The target was a GGDEF domain-containing protein from *Clostridium*, and the sequence shown may be one domain of it. GGDEF domains are best known for making the signaling molecule cyclic di-GMP. The binder was a 73-residue minibinder.

Target sequence: MAIMNNSPNSKPDIKIEKDNTTGIYNKNYIEALLNNRFPHMWLCTLMLIDIDDFKFINENHGKSEGDKVLREVSLILTDMVGELGTVARYEEDMFIIKLPLISKRAGFLFAEKLLNMIERAPIYLKGEKQYITVSIGICTFLKDENRFLTLNQWIKATENALLKAKAHGKNMIVQL

Starting binder sequence: MSEELRTVTLSPDPEKIAAAFLGGFDIVIFPVPTDDPEEISRTVQRIIETLEKNDIPFVLKPNENGEFTIREL

The predicted pose of the binder on its target:
Amino acid sequence: MAIMNNSPNSKPDIKIEKDNTTGIYNKNYIEALLNNRFPHMWLCTLMLIDIDDFKFINENHGKSEGDKVLREVSLILTDMVGELGTVARYEEDMFIIKLPLISKRAGFLFAEKLLNMIERAPIYLKGEKQYITVSIGICTFLKDENRFLTLNQWIKATENALLKAKAHGKNMIVQL
Amino acid sequence: MSEELRTVTLSPDPEKIAAAFLGGFDIVIFPVPTDDPEEISRTVQRIIETLEKNDIPFVLKPNENGEFTIREL
């Protein structure tokens, strides 16, 4: 069953849990999924996506409009990812994407498409056109590469990639 | 014409599969003719490792018929 555990279409017997604001999977679900799949994983690209300056969006437009931004970004992510993987809300302004059987280079190209799509998509906040950006951290797990012996090491490396993107000016991708 | 995808079926040989992508094929299909789950895993992993070493942008899909499809993006 290692083949099925690597397929984006297989659905393990894990309790479905959703984020109330966006309607996509929540952190508990994606962490359970990753724990279930990691022991049998051949290749998987993980992305962490952070909305740039989300705190200022809430301060300038209020929480209701901030929630609208979260919903708009989540729609773009789920539309782009489709059947290739799983999208979840990981933290307040952060999303996570699991892309099984997608190479390091393909993952980077996909992240470029996401970054560009979000930057160019107008979002209307209280009737005013706004443009937002995201920062993206990417790490690809490859079995027997020995870079990530545990799931936590892989997630932490992806978090570090995201922090680097934010530190280097935001609105960019860092792949480690 | 620009939408035409070049497809080839090859043995599960990592170097031949990589050479096909470097030579301009878009899709490689390969069987893994064994029922042993560990041998399937080892065979697929060697192919993945070789393609990663060559920085090939790909998606791997297991087919319903015991074959695997790799598409270069």

The structures were computed, and the effect of each mutation was likewise inferred from how a structure prediction model judged the interface; nothing here was measured.

In the starting model, two parts of the binder did most of the work. Along its second helix, Ile40 met the target's Ile3, while Ser41, Val44, Gln45 and Ile48 gathered around the target's Trp42. Glu52 packed against the target's Ser103 and Leu142, and its side chain hydrogen-bonded to the backbone of Lys104. The binder's third strand ran beside the target loop Leu101-Ile102-Ser103, with backbone hydrogen bonds from Phe58 and Leu60. Nearby, Pro57 and Leu73 reached the target helix that begins around Lys104. Each trial below was built on the running best, which at first was the starting design.

### Trial 1: V59I

The outcome of V59I was a predicted gain in binding to the target, so it became the running best. Residue 59 sits in the binder's third strand, where valine packed on the target's Ile102. Isoleucine kept that same contact. The likely reason for the gain is size: isoleucine is slightly larger and just as greasy, so it can offer Ile102 more nonpolar surface.

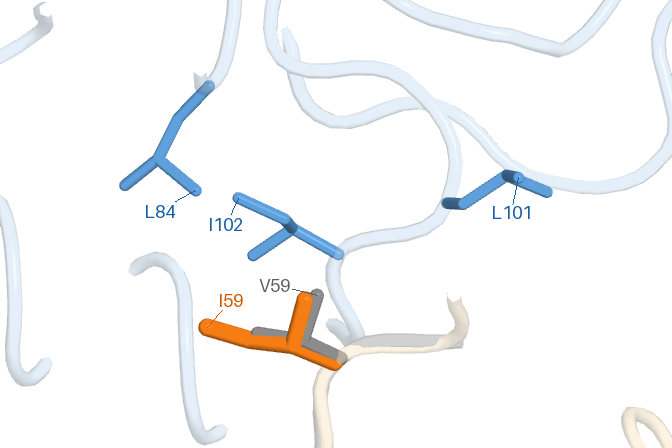
Close-up of V59I, with the old side chain in gray, the new one in orange and the target's Leu84, Leu101 and Ile102 in blue. Only one of the repeated predictions is pictured each time, with dashes for its possible hydrogen bonds; a bond that most other predictions lack is treated as absent in the text.

### Trial 2: I40T + S41A + F58R + L60F

For I40T + S41A + F58R + L60F, predicted binding to the target was much lower, and the running best stayed as it was. Thr40 still touched the target's Ile3, but Ala41 lost the hydrogen bond to Trp42 and kept only the packing. Arg58 gave up Phe58's contacts with Leu43 and Ser103, including the backbone hydrogen bonds, and Phe60 lost most of Leu60's hold on Leu101. The whole binder shifted. A charged arginine probably suited the spot beside Leu43 poorly, though the four mutations cannot be separated.

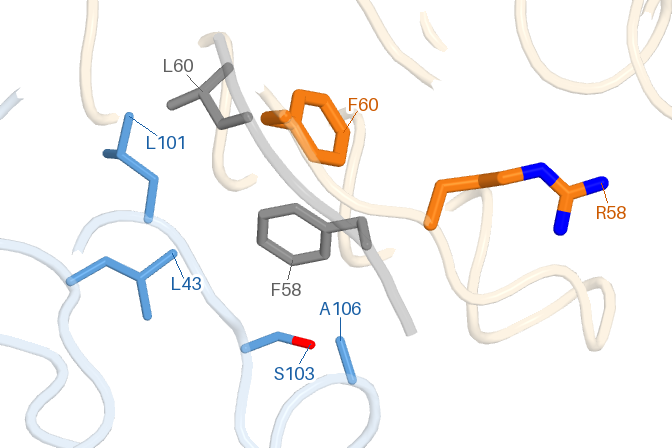
Close-up of F58R and L60F, with the target's Leu43, Leu101, Ser103 and Ala106.

### Trial 3: I40L + Q45M + D55L + F58H

The model said I40L + Q45M + D55L + F58H greatly weakened the interface with the target, so none of the four was carried forward. Before the change, Ile40 packed on the target's Ile3, Gln45 on Trp42 and Lys143, and Phe58 on Leu43 and Ser103, while Asp55 only grazed Lys104 and Arg105. Afterward the model could not place the binder with confidence, so there are no new contacts to read. Histidine is smaller and more polar than phenylalanine, which may have cost packing at position 58.

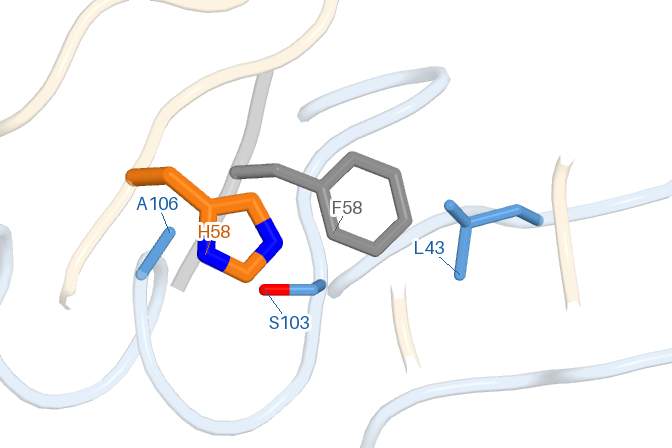
Close-up of F58H, with the target's Leu43, Ser103 and Ala106.

### Trial 4: E49S

Per the model, E49S probably enhanced recognition of the target, and it joined V59I in the running best. Position 49 lies on the binder's second helix, facing the target's Asp144. Glutamate had placed one negative charge close to another; serine formed a hydrogen bond with Asp144 instead. The gain plausibly came from removing that repulsion and putting a small polar group in its place.

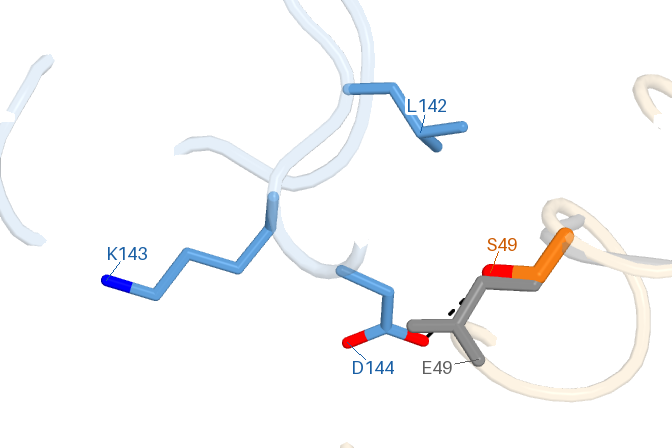
Close-up of E49S, with the target's Leu142, Lys143 and Asp144.

### Trial 5: I48V + I56F + L60F + P62Y

Following I48V + I56F + L60F + P62Y, the binder was predicted to bind the target far more weakly, and the running best was kept. Ile48 had packed on the target's Trp42 and Leu43, Leu60 on Leu101, and Pro62 on Ile3 and Leu101; Ile56 had given a backbone hydrogen bond to Ser103. The new model had no trustworthy placement for the binder. Three of the new side chains were bulky aromatics, which may not have fitted where smaller residues had been, but the blame cannot be divided.

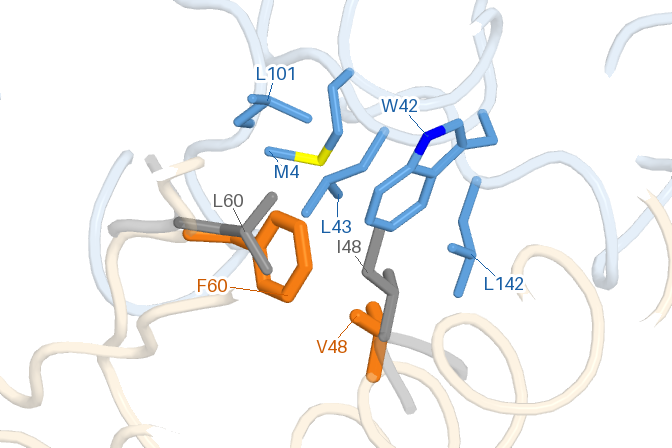
Close-up of I48V and L60F, with the target's Met4, Trp42, Leu43, Leu101 and Leu142.

### Trial 6: I40K + E52A + L60F + L73H

The outcome of I40K + E52A + L60F + L73H was a large predicted loss of binding to the target, and the running best did not change. The starting contacts were Ile40 on the target's Ile3, Leu60 on Leu101, Leu73 on Ala106, and Glu52 on Ser103 and Leu142 with its hydrogen bond to the Lys104 backbone. No reliable pose came back. Alanine has no polar group with which to replace glutamate's hydrogen bond, a probable part of the loss, though three other mutations were made alongside it.

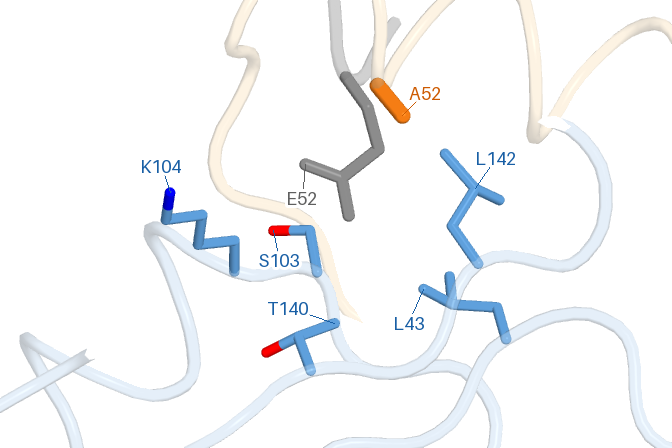
Close-up of E52A, with the target's Leu43, Ser103, Lys104, Thr140 and Leu142.

### Trial 7: P37R + Q45Y + R46I + P57K

For P37R + Q45Y + R46I + P57K, predicted binding to the target was much lower, and all four were dropped. Pro37 had made no steady contact and Arg46 only brushed the target's Asp144. Gln45, however, packed on Trp42 and Lys143, and Pro57 on Arg105, Ala106 and Leu109. The binder's position became uncertain in the new model. Lysine at 57 would bring a positive charge toward Arg105, which is also positive, and this may have contributed.

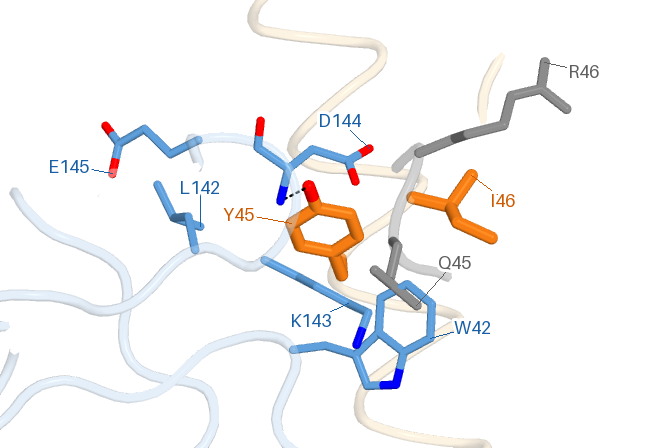
Close-up of Q45Y and R46I, with the target's Trp42, Leu142, Lys143, Asp144 and Glu145.

### Trial 8: P37F + R46N + S49K + P57D

The model said P37F + R46N + S49K + P57D greatly weakened the interface with the target, leaving the running best in place. Ser49 had been hydrogen-bonded to the target's Asp144, and Pro57 had packed on Arg105, Ala106 and Leu109. Again the binder could not be placed confidently. Aspartate at 57 has a charge opposite to Arg105's, but it is a poor partner for the nonpolar Ala106 and Leu109, which may explain some of the loss.

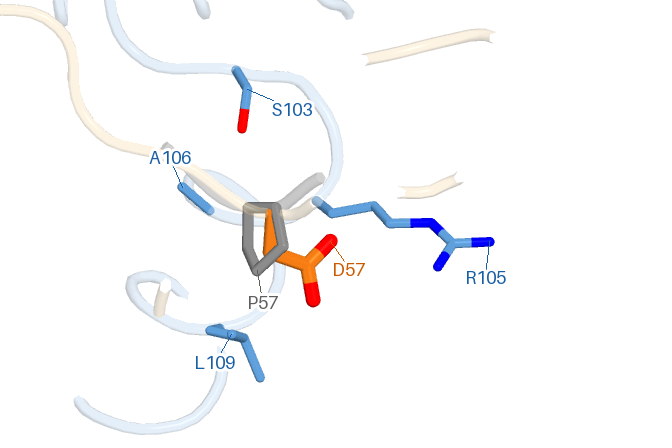
Close-up of P57D, with the target's Ser103, Arg105, Ala106 and Leu109.

### Trial 9: L60A

Per the model, L60A probably impaired recognition of the target, and by a wide margin, so Leu60 was retained. This mutation was tested alone. The backbone hydrogen bond between residue 60 and the target's Leu101 survived, but the side-chain packing on Leu101 disappeared. Pro62 also lost its contact with Leu101, and Gln45 its contact with Lys143. Alanine is probably just too small to fill the space leucine had occupied.

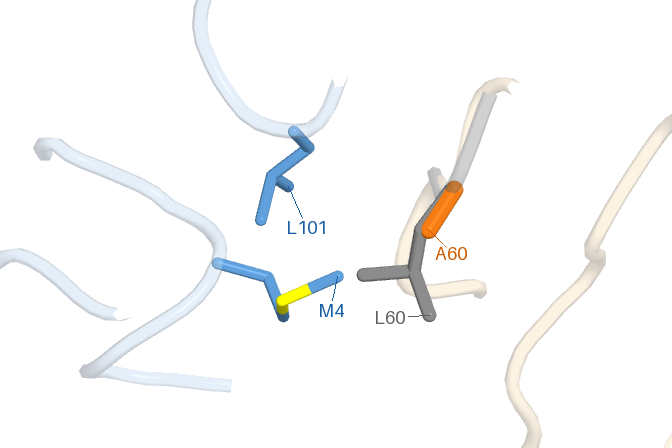
Close-up of L60A, with the target's Met4 and Leu101.

### Trial 10: L22K

Following L22K, the binder was predicted to bind the target about as strongly as before, and the mutation was not carried forward. Residue 22 is in the binder's first helix and had no steady contact with the target as either leucine or lysine. That distance probably explains why so large a change in chemistry made so little difference.

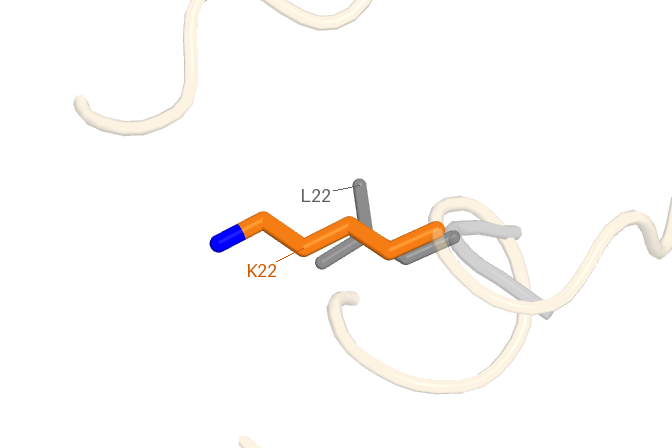
Close-up of L22K, where no target residue is close enough to be drawn.

### Trial 11: I40Q + E52Q + I56Y + P62T

The outcome of I40Q + E52Q + I56Y + P62T was a large predicted loss of binding to the target, and the running best stood. Gln40 no longer held the target's Ile3, and Thr62 lost Ile3 and merely grazed Leu101. Gln52 kept the hydrogen bond to the Lys104 backbone and the packing on Leu142, but not the contact with Ser103. Tyr56 kept its backbone hydrogen bond to Ser103. The polar side chains at 40 and 62 were probably a poor match for nonpolar Ile3.

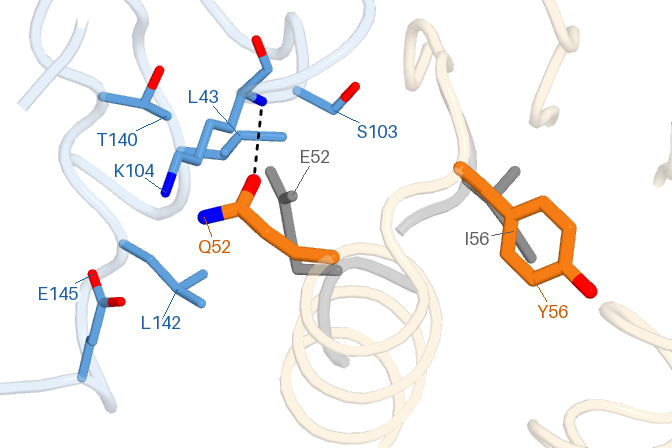
Close-up of E52Q and I56Y, with the target's Leu43, Ser103, Lys104, Thr140, Leu142 and Glu145.

### Trial 12: I40V + E52D + P62A + F68Y

For I40V + E52D + P62A + F68Y, predicted binding to the target was far lower, and the running best was unchanged. Val40, Ala62 and Tyr68 all lost the target's Ile3, although Tyr68 still packed on Trp42. Asp52 formed a salt bridge with Lys104, but it lost the hydrogen bond to that residue's backbone and the packing on Ser103, and it sat near the like-charged Glu145. Smaller side chains at 40 and 62 probably reached too little of the target.

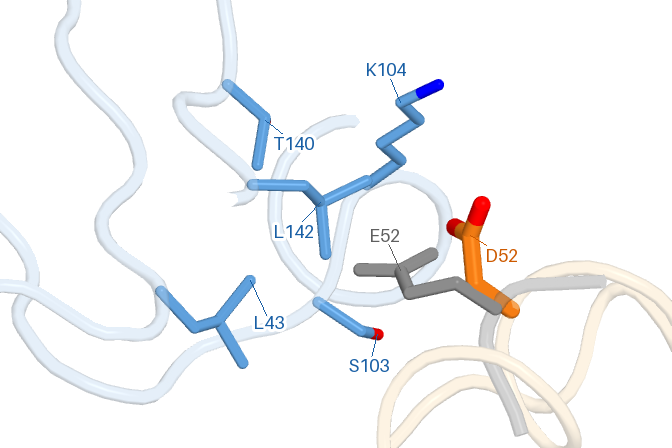
Close-up of E52D, with the target's Leu43, Ser103, Lys104, Thr140 and Leu142.

### Trial 13: L22K + I70V + E72L + L73F

The model said L22K + I70V + E72L + L73F strengthened the interface with the target, and all four entered the running best. Positions 22, 70 and 72 had no steady target contact before or after. At 73, near the binder's end, leucine had packed only on the target's Ala106; phenylalanine packed on Ala106, Leu109, Phe110 and Lys113. Its larger aromatic surface is a plausible source of the gain, but L73F was not tested alone.

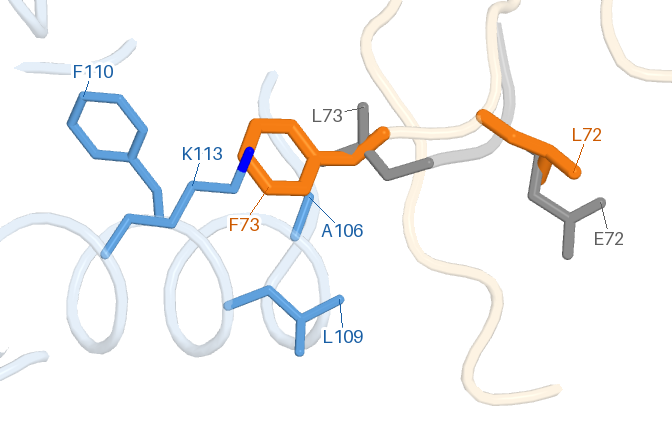
Close-up of L73F and E72L, with the target's Ala106, Leu109, Phe110 and Lys113.

### Trial 14: E52I

Per the model, E52I probably impaired recognition of the target severely, and Glu52 was kept. Tested alone, isoleucine still packed on the target's Leu142 but lost Ser103 and the hydrogen bond to the Lys104 backbone. Ile56 also lost its backbone hydrogen bond to Ser103. New contacts appeared, including a salt bridge from Asp55 to Arg105, yet they did not make up the difference. Isoleucine cannot hydrogen-bond through its side chain, which is probably the main problem.

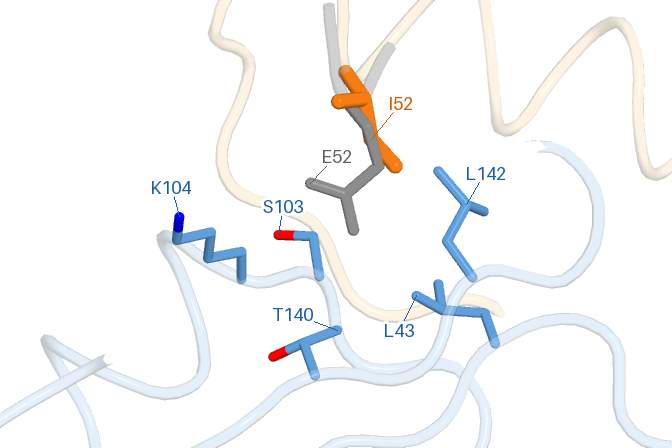
Close-up of E52I, with the target's Leu43, Ser103, Lys104, Thr140 and Leu142.

### Trial 15: K61S

Following K61S, the binder was predicted to bind the target about as strongly as before, and Lys61 stayed in the running best. Although residue 61 lies in the contact-making third strand, neither lysine nor serine there touched the target steadily. With no contact to lose, little change would be expected.

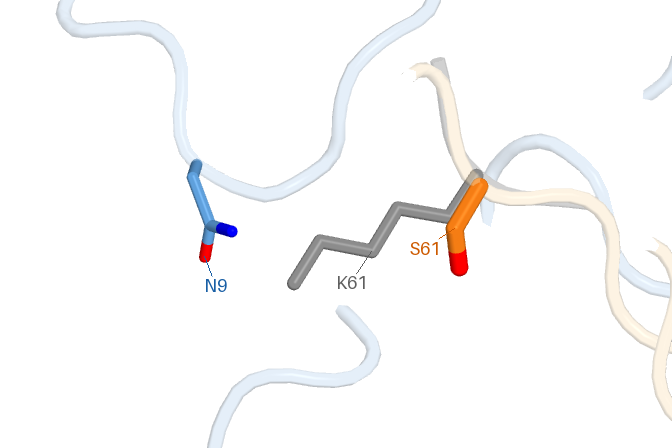
Close-up of K61S, with the target's Asn9.

### Trial 16: Q45H + R46E + L60Q + F68W

The outcome of Q45H + R46E + L60Q + F68W was a large predicted loss of binding to the target, and the running best was retained. Gln45 had packed on the target's Trp42 and Lys143, Leu60 on Leu101, and Phe68 on Ile3 and Trp42. The new model gave no dependable pose. Glutamine's polar side chain was probably a poor replacement for leucine against Leu101, though the other changes may have mattered too.

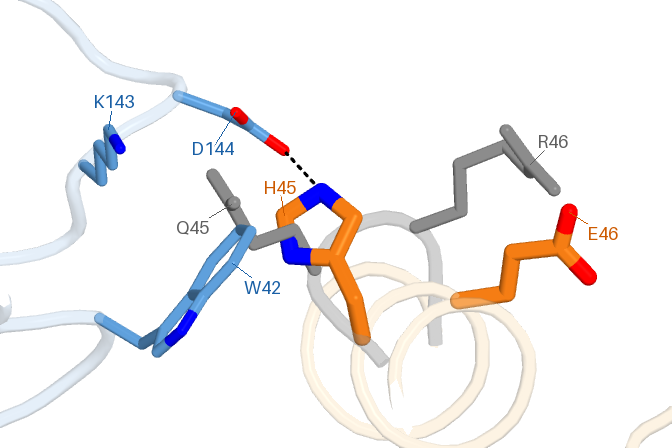
Close-up of Q45H and R46E, with the target's Trp42, Lys143 and Asp144.

### The final design

The overall best was the design from trial 13, carrying L22K, E49S, V59I, I70V, E72L and L73F. It was predicted to bind far better than the starting design, with a confidently modeled interface.

Final binder sequence: MSEELRTVTLSPDPEKIAAAFKGGFDIVIFPVPTDDPEEISRTVQRIISTLEKNDIPFILKPNENGEFTVRLF

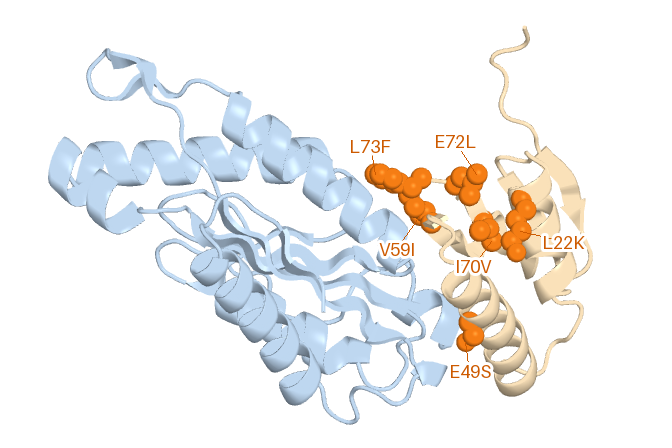
The whole final complex, with the target in pale blue, the binder in pale orange and the side chains that differ from the start as orange spheres.

### What this target wants from a binder

The predictions favor a greasy strand beside the target's Leu101-Ile102-Ser103 loop. Leucine at 60 has the firmest support: alanine alone was costly, and phenylalanine and glutamine appeared only in groups that failed. Isoleucine at 59 was preferred to valine.

Position 52 needs glutamate, whose side chain hydrogen-bonds to the Lys104 backbone while packing on Ser103 and Leu142. Isoleucine alone failed there, and alanine, glutamine and aspartate all sat in failing groups. Opposite Asp144, position 49 favored a small polar serine over a negative glutamate; lysine was tried only in a failing group.

At position 73, a large aromatic side chain appears to suit the helix surface from Ala106 to Lys113, although that gain came with three other mutations. Evidence is also shared for Ile40, Gln45, Pro57, Phe58, Pro62 and Phe68: every group that altered any of them lost heavily, so keeping them is the cautious choice.

What to avoid is a polar or undersized side chain against Leu101, a negative charge beside Asp144, and several simultaneous changes to contacting residues. Positions 22 and 61, which lie off the interface, tolerated change and leave room for adjusting other properties.